The starting design was a 113-residue nanobody that sat against a bacterial DUF427 domain-containing protein, using its CDR3 loop and the neighbouring framework. All structures and binding outcomes here came from computation, and none was checked by experiment.

Target sequence: MKINYDDHVLADSDRTVIVENNHYFPREDVDMEHLVKSDTQYTCPWKGAATYYSVKYGDKIMKDAAWSYEEPKEKAKHIAGHLAFDRKLI

Starting nanobody: QVQLVESGGGLVQPGRSLRLSCAASGYTLRNSINAWYRQAPGKQRELVASIAIGGRTEYADSVKGRFTISRDNGKNTVYLQMNSLKPEDTAVYYCNVRSRDYWGQGTQVTVSS

Folding the sequences together gives this model.
């Protein structure tokens, strides 16, 4: 599974976990240097608080196009720290 | 703070109608595919209906012809009109914003004689 932004590879993994039709990438398979932590706040009723990231390359920004559950509730512990992406990036 | 708040659930007799609402704050619903999911006790959550950014709708086979999803962009609200309700429609109904993984807390629909 590969995530591109223009000609840049944001993520590339054969170890994604599918939860609720989203691919969750291990953090080591993601270009974290082009993800900027957002102040957007959202809490999933069963996965817990989500951390949102904007994708930024130079002057281009896609606000809140990635998210992670850093300290998830029990049902989502298997995706702790993993990154999922807006499907527009796929 | 992003929130999705579902409302309009309740107890109804078979054959009756309900209209569910999902009001969003902190996010503009027309910027994503919006969906209704449902989960019956002991079952997995299933997609019921979705509405694309451009307005194209899709439905689960079990609800086609009975349920209608719509969106009011001026009220930042997505709706599920549920007609000809059956006991098998009994579930908690959840609103979802697909591109951001936003979910509401759910609203209970119970169809019982």
């Amino acid at each position: 599974m590969k995530i591109n932004y223009d000609d840049h590879v944001l993520a590339d993994s054969d170890r994604t976990v599918i939860v609720e039709n989203n691919h969750y990438f291990p953090r080591e398979d993601v270009d974290m240097e082009h993800l900027v932590k957002s102040d957007t706040q959202y809490t999933c009723p069963w996965k817990g608080a989500a951390t949102y990231y904007s994708v930024k390359y130079g002057d281009k920004i896609m606000k809140d196009a990635a998210w992670s559950y850093e300290e998830p509730k029990e049902k989502a512990k298997h995706i702790a720290g993993h990154l999922a992406f807006d499907r527009k990036l796929i | 703070q992003v929130q999705l708040v579902e409302s309009g659930g309740g107890l109804v007799q078979p054959g009756r109608s309900l209209r569910l609402s999902c009001a969003a704050s902190g996010y503009t619903l027309r910027n994503s595919i919006n969906a209704w999911y449902r989960q019956a006790p002991g079952k997995q959550r299933e997609l019921v209906a979705s509405i694309a950014i451009g307005g194209r709708t899709e439905y689960a086979d079990s609800v086609k012809g009975r349920f209608t999803i719509s969106r009011d962009n001026g009220k930042n609200t997505v709706y599920l009109q549920m007609n000809s309700l059956k006991p098998e429609d009994t579930a908690v109904y959840y609103c979802n914003v697909r591109s951001r993984d936003y979910w509401g807390q759910g609203t209970q629909v119970t169809v019982s004689s």

Numbering is sequential along each chain and follows no antibody scheme. In CDR3, Arg100 formed a salt bridge with target Asp86, Asp101 formed another with target Lys47, and Tyr102 rested against target Tyr42 and Tyr52. Framework residues Arg45, Tyr94 and Trp103 gathered around target Trp46.

The S99K/D101Y variant, built from the starting design, was predicted to be a far weaker binder. Ser99 had only grazed the target, but Asp101 had paired with target Lys47, leaned on Trp67 and hydrogen-bonded to Tyr69. Losing that carboxylate was a plausible cause, although the variant had no reliable pose and the mutations came together.

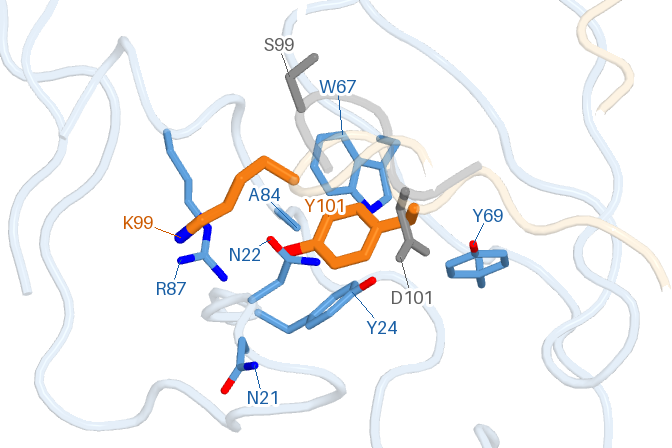
S99K/D101Y overlaid on the earlier pose, with old side chains gray, new ones orange and target residues, including Trp67, Tyr69 and Arg87, blue. Here and below, any dashes link polar atoms that lie close in one sampled model; a bond that most other predictions lack is treated as absent in the text.

When S99R/D101K went into the starting design, predicted affinity fell sharply. No convincing placement emerged. Lysine put a positive charge where the binder had paired with target Lys47, and arginine added another, so repulsion may have contributed.

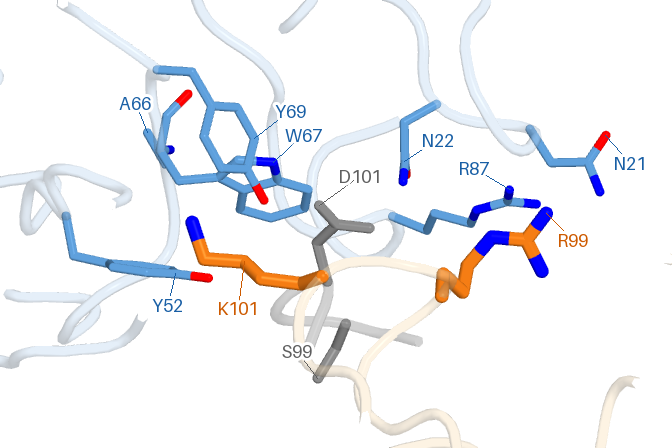
S99R/D101K overlaid on the earlier pose, near target Trp67, Tyr69 and Arg87.

With S99L, modelled binding came out stronger than for the starting design. Where serine had merely brushed target Trp67 and Asp86, leucine lay against Asp86, Arg87 and Lys88. Even charged residues offer nonpolar carbons, which the larger side chain probably covered. This became the best design so far.

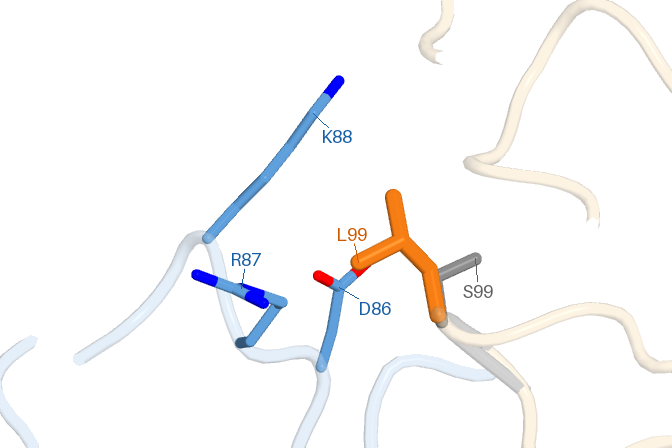
S99L beside target Asp86, Arg87 and Lys88.

For R100D/Y102H, added to the S99L design, predicted binding was far down. Besides pairing with target Asp86, Arg100 had hydrogen-bonded to the backbone of target Lys63 and Asp64. Aspartate is poorly suited to either role, and histidine offered target Tyr42 and Tyr52 a smaller, more polar ring. Without a dependable pose, both explanations remained tentative.

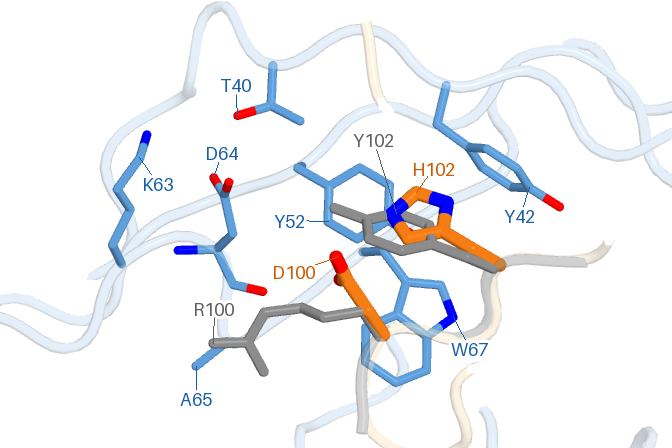
R100D/Y102H overlaid on the earlier pose, near target Tyr42, Tyr52 and Asp64.

Computed affinity following R100N/Y102L turned out much lower than for the S99L design. The model could not settle on a binding arrangement. The variant gave up both the long cation that reached target Asp86 and the ring against target Tyr42 and Tyr52, and either loss could have mattered.

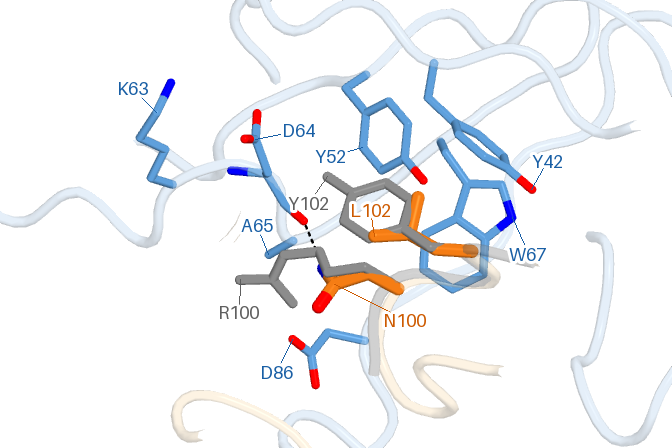
R100N/Y102L with target Tyr42, Tyr52, Asp64 and Asp86.

The R100H variant, also built on S99L, was a far weaker binder in the prediction. Histidine kept the backbone hydrogen bond to target Tyr52 and the contacts with Asp64. It lost the packing against target Tyr52, the bond to the Lys63 backbone and the Asp86 salt bridge, suggesting that a short, mostly neutral ring could not span this site.

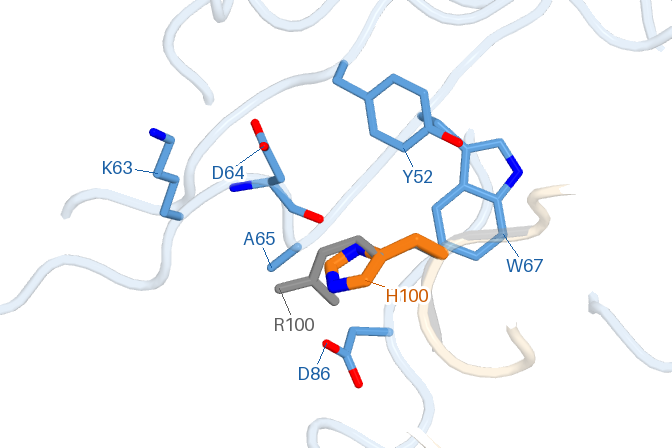
R100H among target Tyr52, Lys63, Asp64 and Asp86.

Putting L99D/D101V into the best design so far made expected affinity drop steeply. There was no trustworthy pose to inspect. Valine could not reproduce the polar bonds from Asp101 to target Lys47 and Tyr69, but leucine's packing was removed at the same time, so neither mutation could be judged alone.

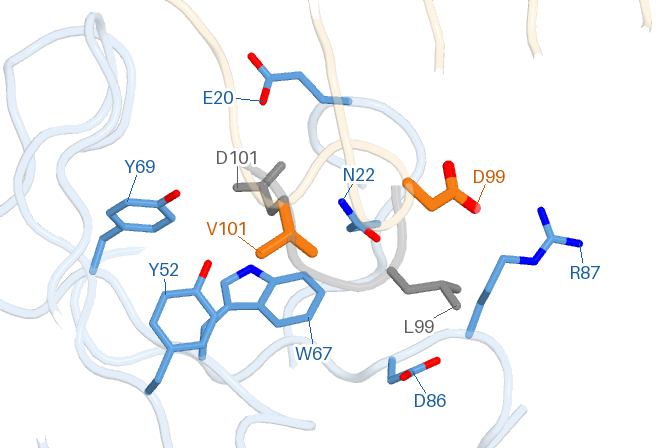
L99D/D101V overlaid on the earlier pose, near target Trp67, Tyr69 and Asp86.

With I33F/R100F, predicted binding came out far weaker than for the S99L design. The variant's placement was uncertain. Phenylalanine lacked the reach and hydrogen-bond donors that Arg100 had used. Ile33, in CDR1, had made no consistent target contact, although an effect on the nanobody's own shape could not be excluded.

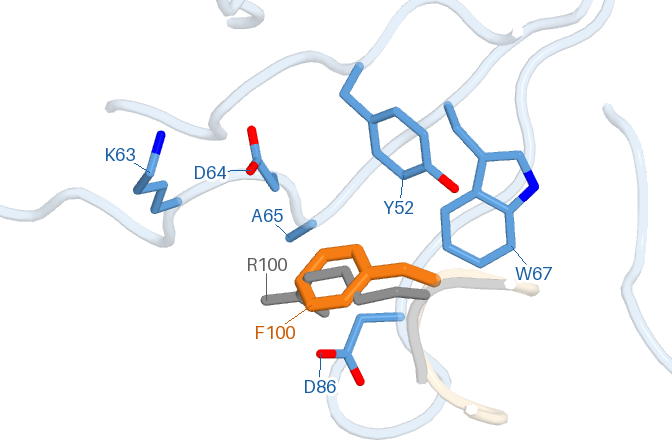
R100F overlaid on the earlier pose, near target Tyr52, Asp64 and Asp86.

The prediction for L99D/Y102F put binding far above that of the S99L design. Asp99 traded leucine's packing along target Arg87 and Lys88 for a salt bridge with Lys88, despite lying against the like-charged Asp86. Phe102 retained both target tyrosines without needing a hydroxyl. Elsewhere, binder Asp101 gained a hydrogen bond to target Tyr24, and binder Arg98 stopped packing against target Arg87. The new salt bridge may have helped, but the credit belonged to the pair, and both mutations were carried forward.

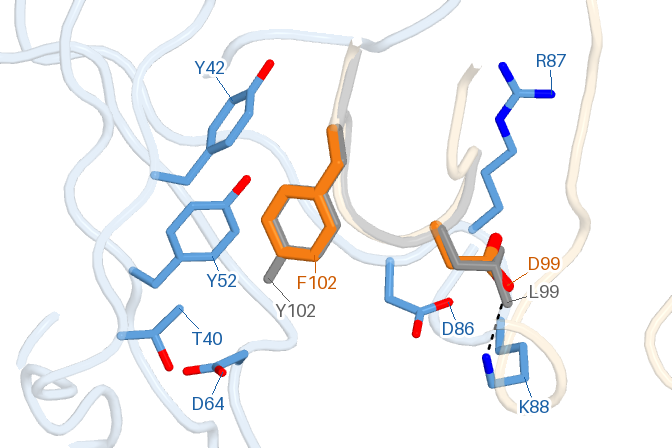
L99D/Y102F with target Tyr42, Tyr52, Asp86 and Lys88.

Modelled affinity following R98E/D99N was essentially unchanged from the best design so far. Glu98 turned a like-charge encounter with target Arg87 into a salt bridge, while Asn99 gave up the bridge to target Lys88 and binder Arg100 lost its packing against target Tyr52. Gains and losses may have cancelled, and the pair was not kept.

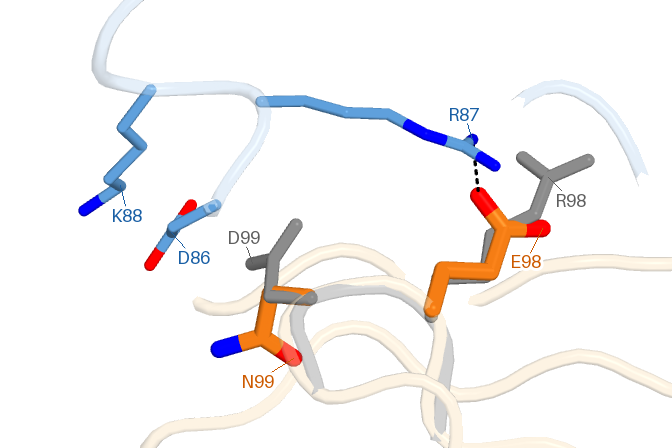
R98E/D99N beside target Asp86, Arg87 and Lys88.

The D99E/R100M variant, built from the best design so far, was predicted to bind about equally well. Glu99 touched target Asp86 without bridging to Lys88. Met100 lost arginine's salt bridge and bonds to the target backbone but still lay along target Tyr52 and Asp64, and binder Arg98 regained packing against target Arg87. A long, flexible side chain could apparently serve at position 100 without a charge, at least alongside Glu99. Neither mutation was adopted.

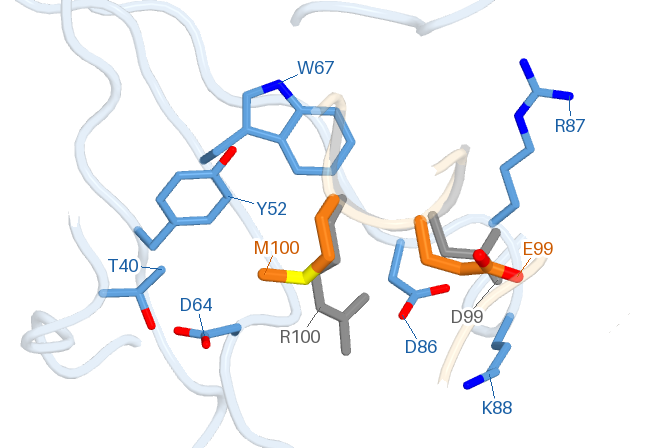
D99E/R100M with target Tyr52, Asp64, Asp86 and Lys88.

When F102L went into the binder, computed affinity fell a long way. Leucine held on to target Tyr42 but not Tyr52, which also lost its packing with binder Arg100. New backbone hydrogen bonds to target Arg87 and Lys88 did not compensate. The flat phenyl ring probably fitted across the two tyrosines better than a branched chain could.

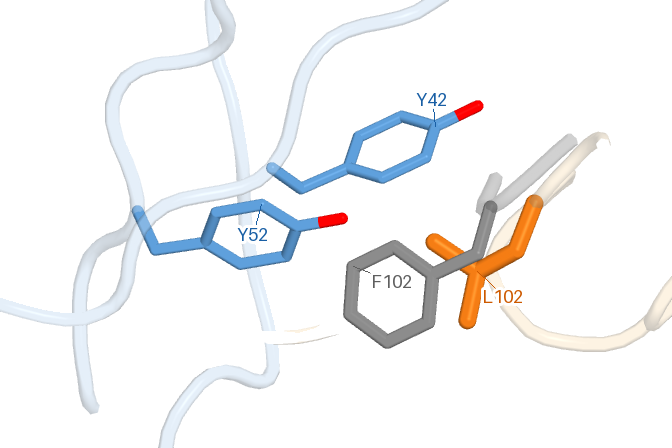
F102L beside target Tyr42 and Tyr52.

With N31D/R100K, predicted binding came out stronger than for the best design so far. Asp31 gave CDR1 a backbone hydrogen bond to target Lys88, where Asn31 had made no lasting contact. Lys100 preserved the bridge to target Asp86 and the bonds to the Lys63 and Asp64 backbone. It no longer packed against target Tyr52, but it also avoided arginine's close approach to the positive Lys88. Either mutation may have improved that target lysine's surroundings, and both were carried forward.

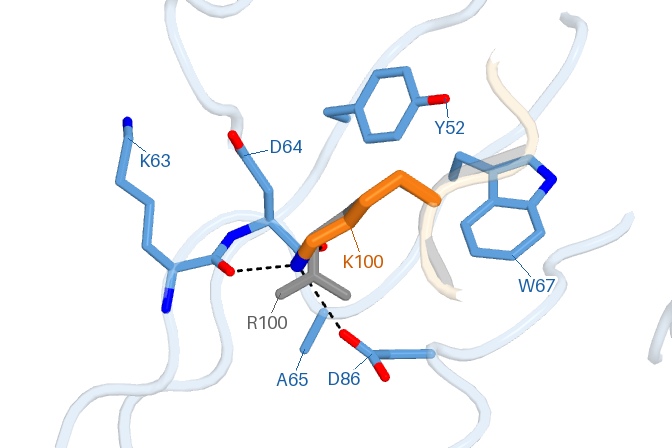
R100K among target Tyr52, Lys63, Asp64 and Asp86.

For D101Y, made on this new design, modelled binding was sharply down. Tyrosine rested against target Asn22 and Trp67 but forfeited the Lys47 salt bridge and the Tyr69 hydrogen bond. This single mutation suggested that the carboxylate's polar bonds were worth more than extra packing, even with the negative target Glu20 nearby.

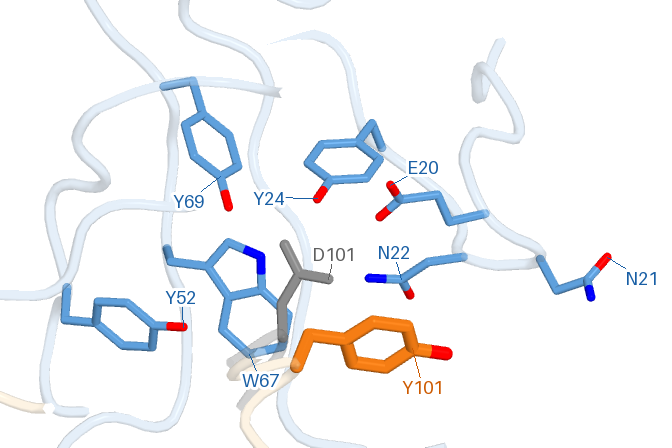
D101Y with target Glu20, Asn22, Trp67 and Tyr69.

Expected affinity following S32Q/K100H turned out lower than for the best design so far. Histidine again failed to engage target Asp86 and the Lys63 backbone. Gln32 lost serine's faint contact with target Lys88, and the bond from binder Asp31 to that lysine also disappeared. The result agreed with R100H, though the CDR1 mutation may have shared the blame.

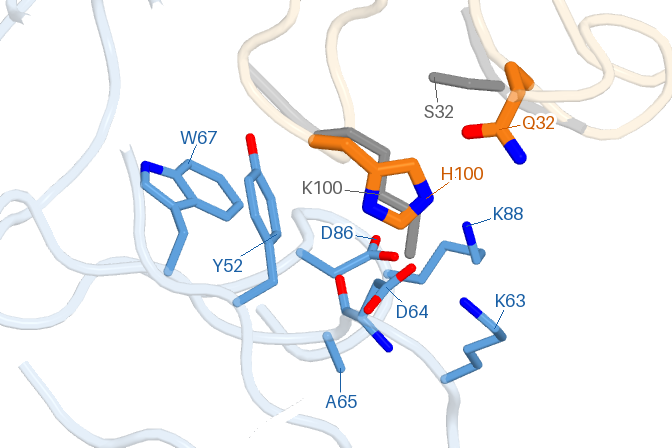
S32Q/K100H with target Lys63, Asp64, Asp86 and Lys88.

The D99L/F102Y variant, which returned two earlier residues to the best design so far, was predicted to be a much weaker binder. Leu99 lay against target Arg87 and Lys88, but that lysine lost both its salt bridge and its bond from binder Asp31. Tyr102 touched the same target tyrosines as phenylalanine. The contacts pointed toward position 99, without ruling out a cost from the hydroxyl.

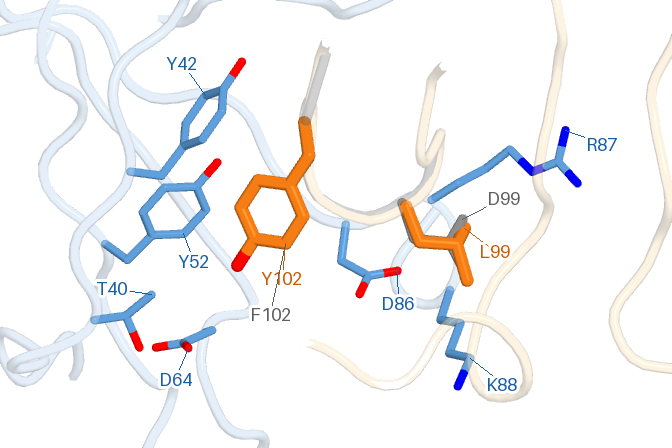
D99L/F102Y with target Tyr42, Tyr52, Arg87 and Lys88.

Putting F102E into the best design so far lowered predicted affinity greatly. Glutamate still touched target Tyr42 and hydrogen-bonded to Tyr52 instead of packing against it, while binder Asp101 lost its bond to target Tyr69. A carboxylate is costly to draw out of water and probably suited this aromatic patch poorly.

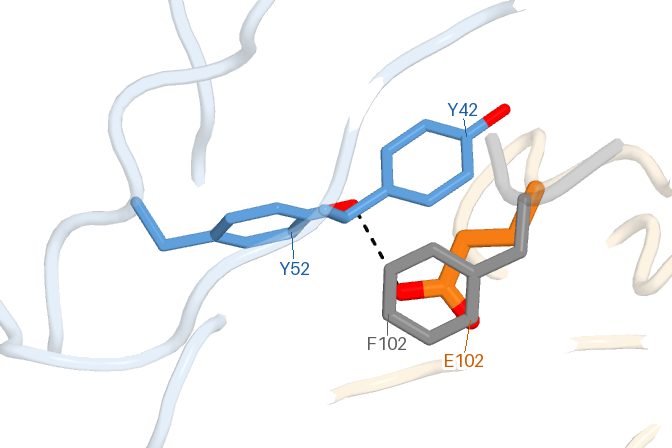
F102E beside target Tyr42 and Tyr52.

For D101S/F102P, computed binding was far below the best design so far. No credible pose was found. The pair removed both the charge facing target Lys47 and the ring against target Tyr42 and Tyr52, and proline may also have distorted the CDR3 backbone.

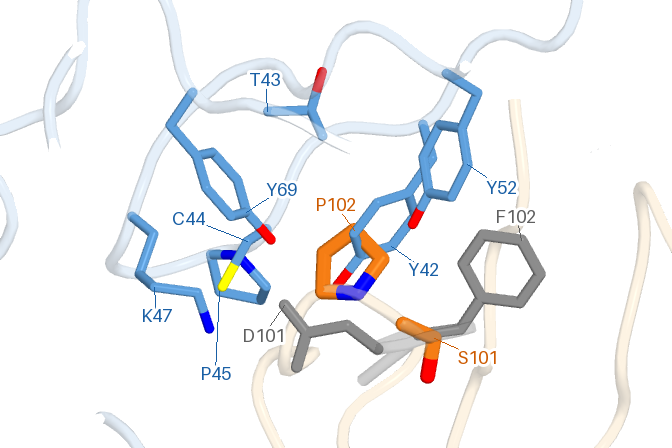
D101S/F102P overlaid on the earlier pose, near target Tyr42, Lys47, Tyr52 and Tyr69.

Predicted affinity following K100V/F102W turned out far lower than for the best design so far. Val100 touched target Trp67 and Asp86 but lacked lysine's salt bridge and its contacts with target Lys63 and Asp64. Trp102 kept both target tyrosines and added a hydrogen bond to Tyr52, yet binder Asp101 lost its bond to target Tyr69. Valine's short reach, tryptophan's bulk or both could have been responsible.

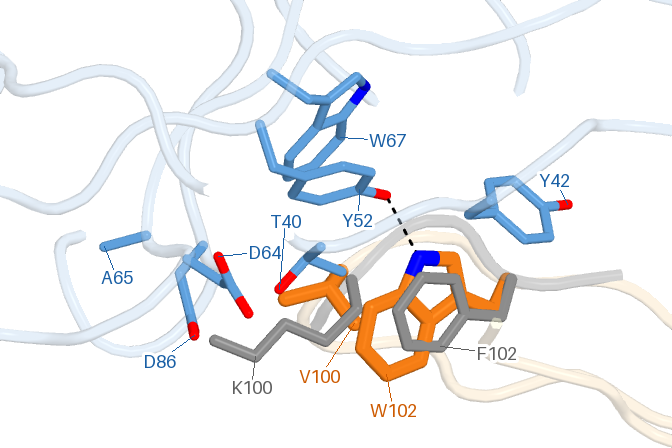
K100V/F102W with target Tyr42, Tyr52, Trp67 and Asp86.

The best design overall carried N31D/S99D/R100K/Y102F relative to the start. It was predicted to bind far more strongly than the starting nanobody, and its interface was modelled with confidence.

Final nanobody: QVQLVESGGGLVQPGRSLRLSCAASGYTLRDSINAWYRQAPGKQRELVASIAIGGRTEYADSVKGRFTISRDNGKNTVYLQMNSLKPEDTAVYYCNVRDKDFWGQGTQVTVSS

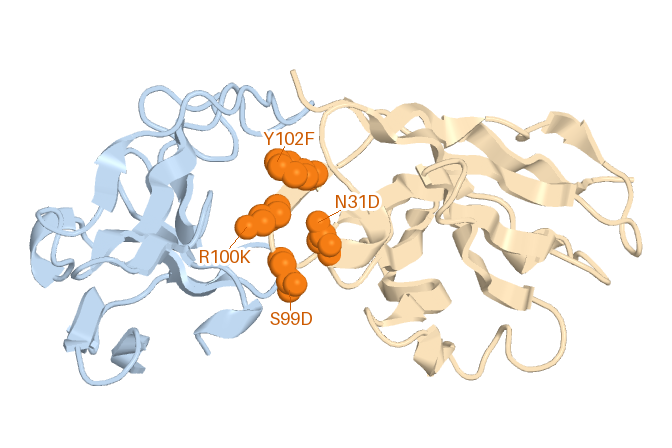
The final complex, with the target pale blue, the binder pale orange and the N31D/S99D/R100K/Y102F side chains as orange spheres.

The predictions favored an interface carried by binder positions 99 to 102. Single mutations gave the clearest support to aspartate at 101, facing target Lys47 and Tyr69, and to an aromatic ring at 102, with phenylalanine spanning target Tyr42 and Tyr52 in the best design. Position 100 suited a long, flexible side chain: lysine or arginine reached target Asp86, and methionine was tolerated in one pairing. Binder Asp99 and Asp31 both engaged target Lys88, though each arrived with a second mutation, and the salt bridge from 99 could be lost without a net cost when a neighbour also changed. The framework contacts around target Glu20, Gln41, Tyr42, Pro45 and Trp46 were present in both the starting and final designs but were never probed.

The predictions disfavored replacing Asp101, putting a non-aromatic residue at 102, or placing a short or ring-shaped side chain at 100. They also cautioned against dismissing a mutation on one poor pairing, since L99D featured in both a large loss and a large gain.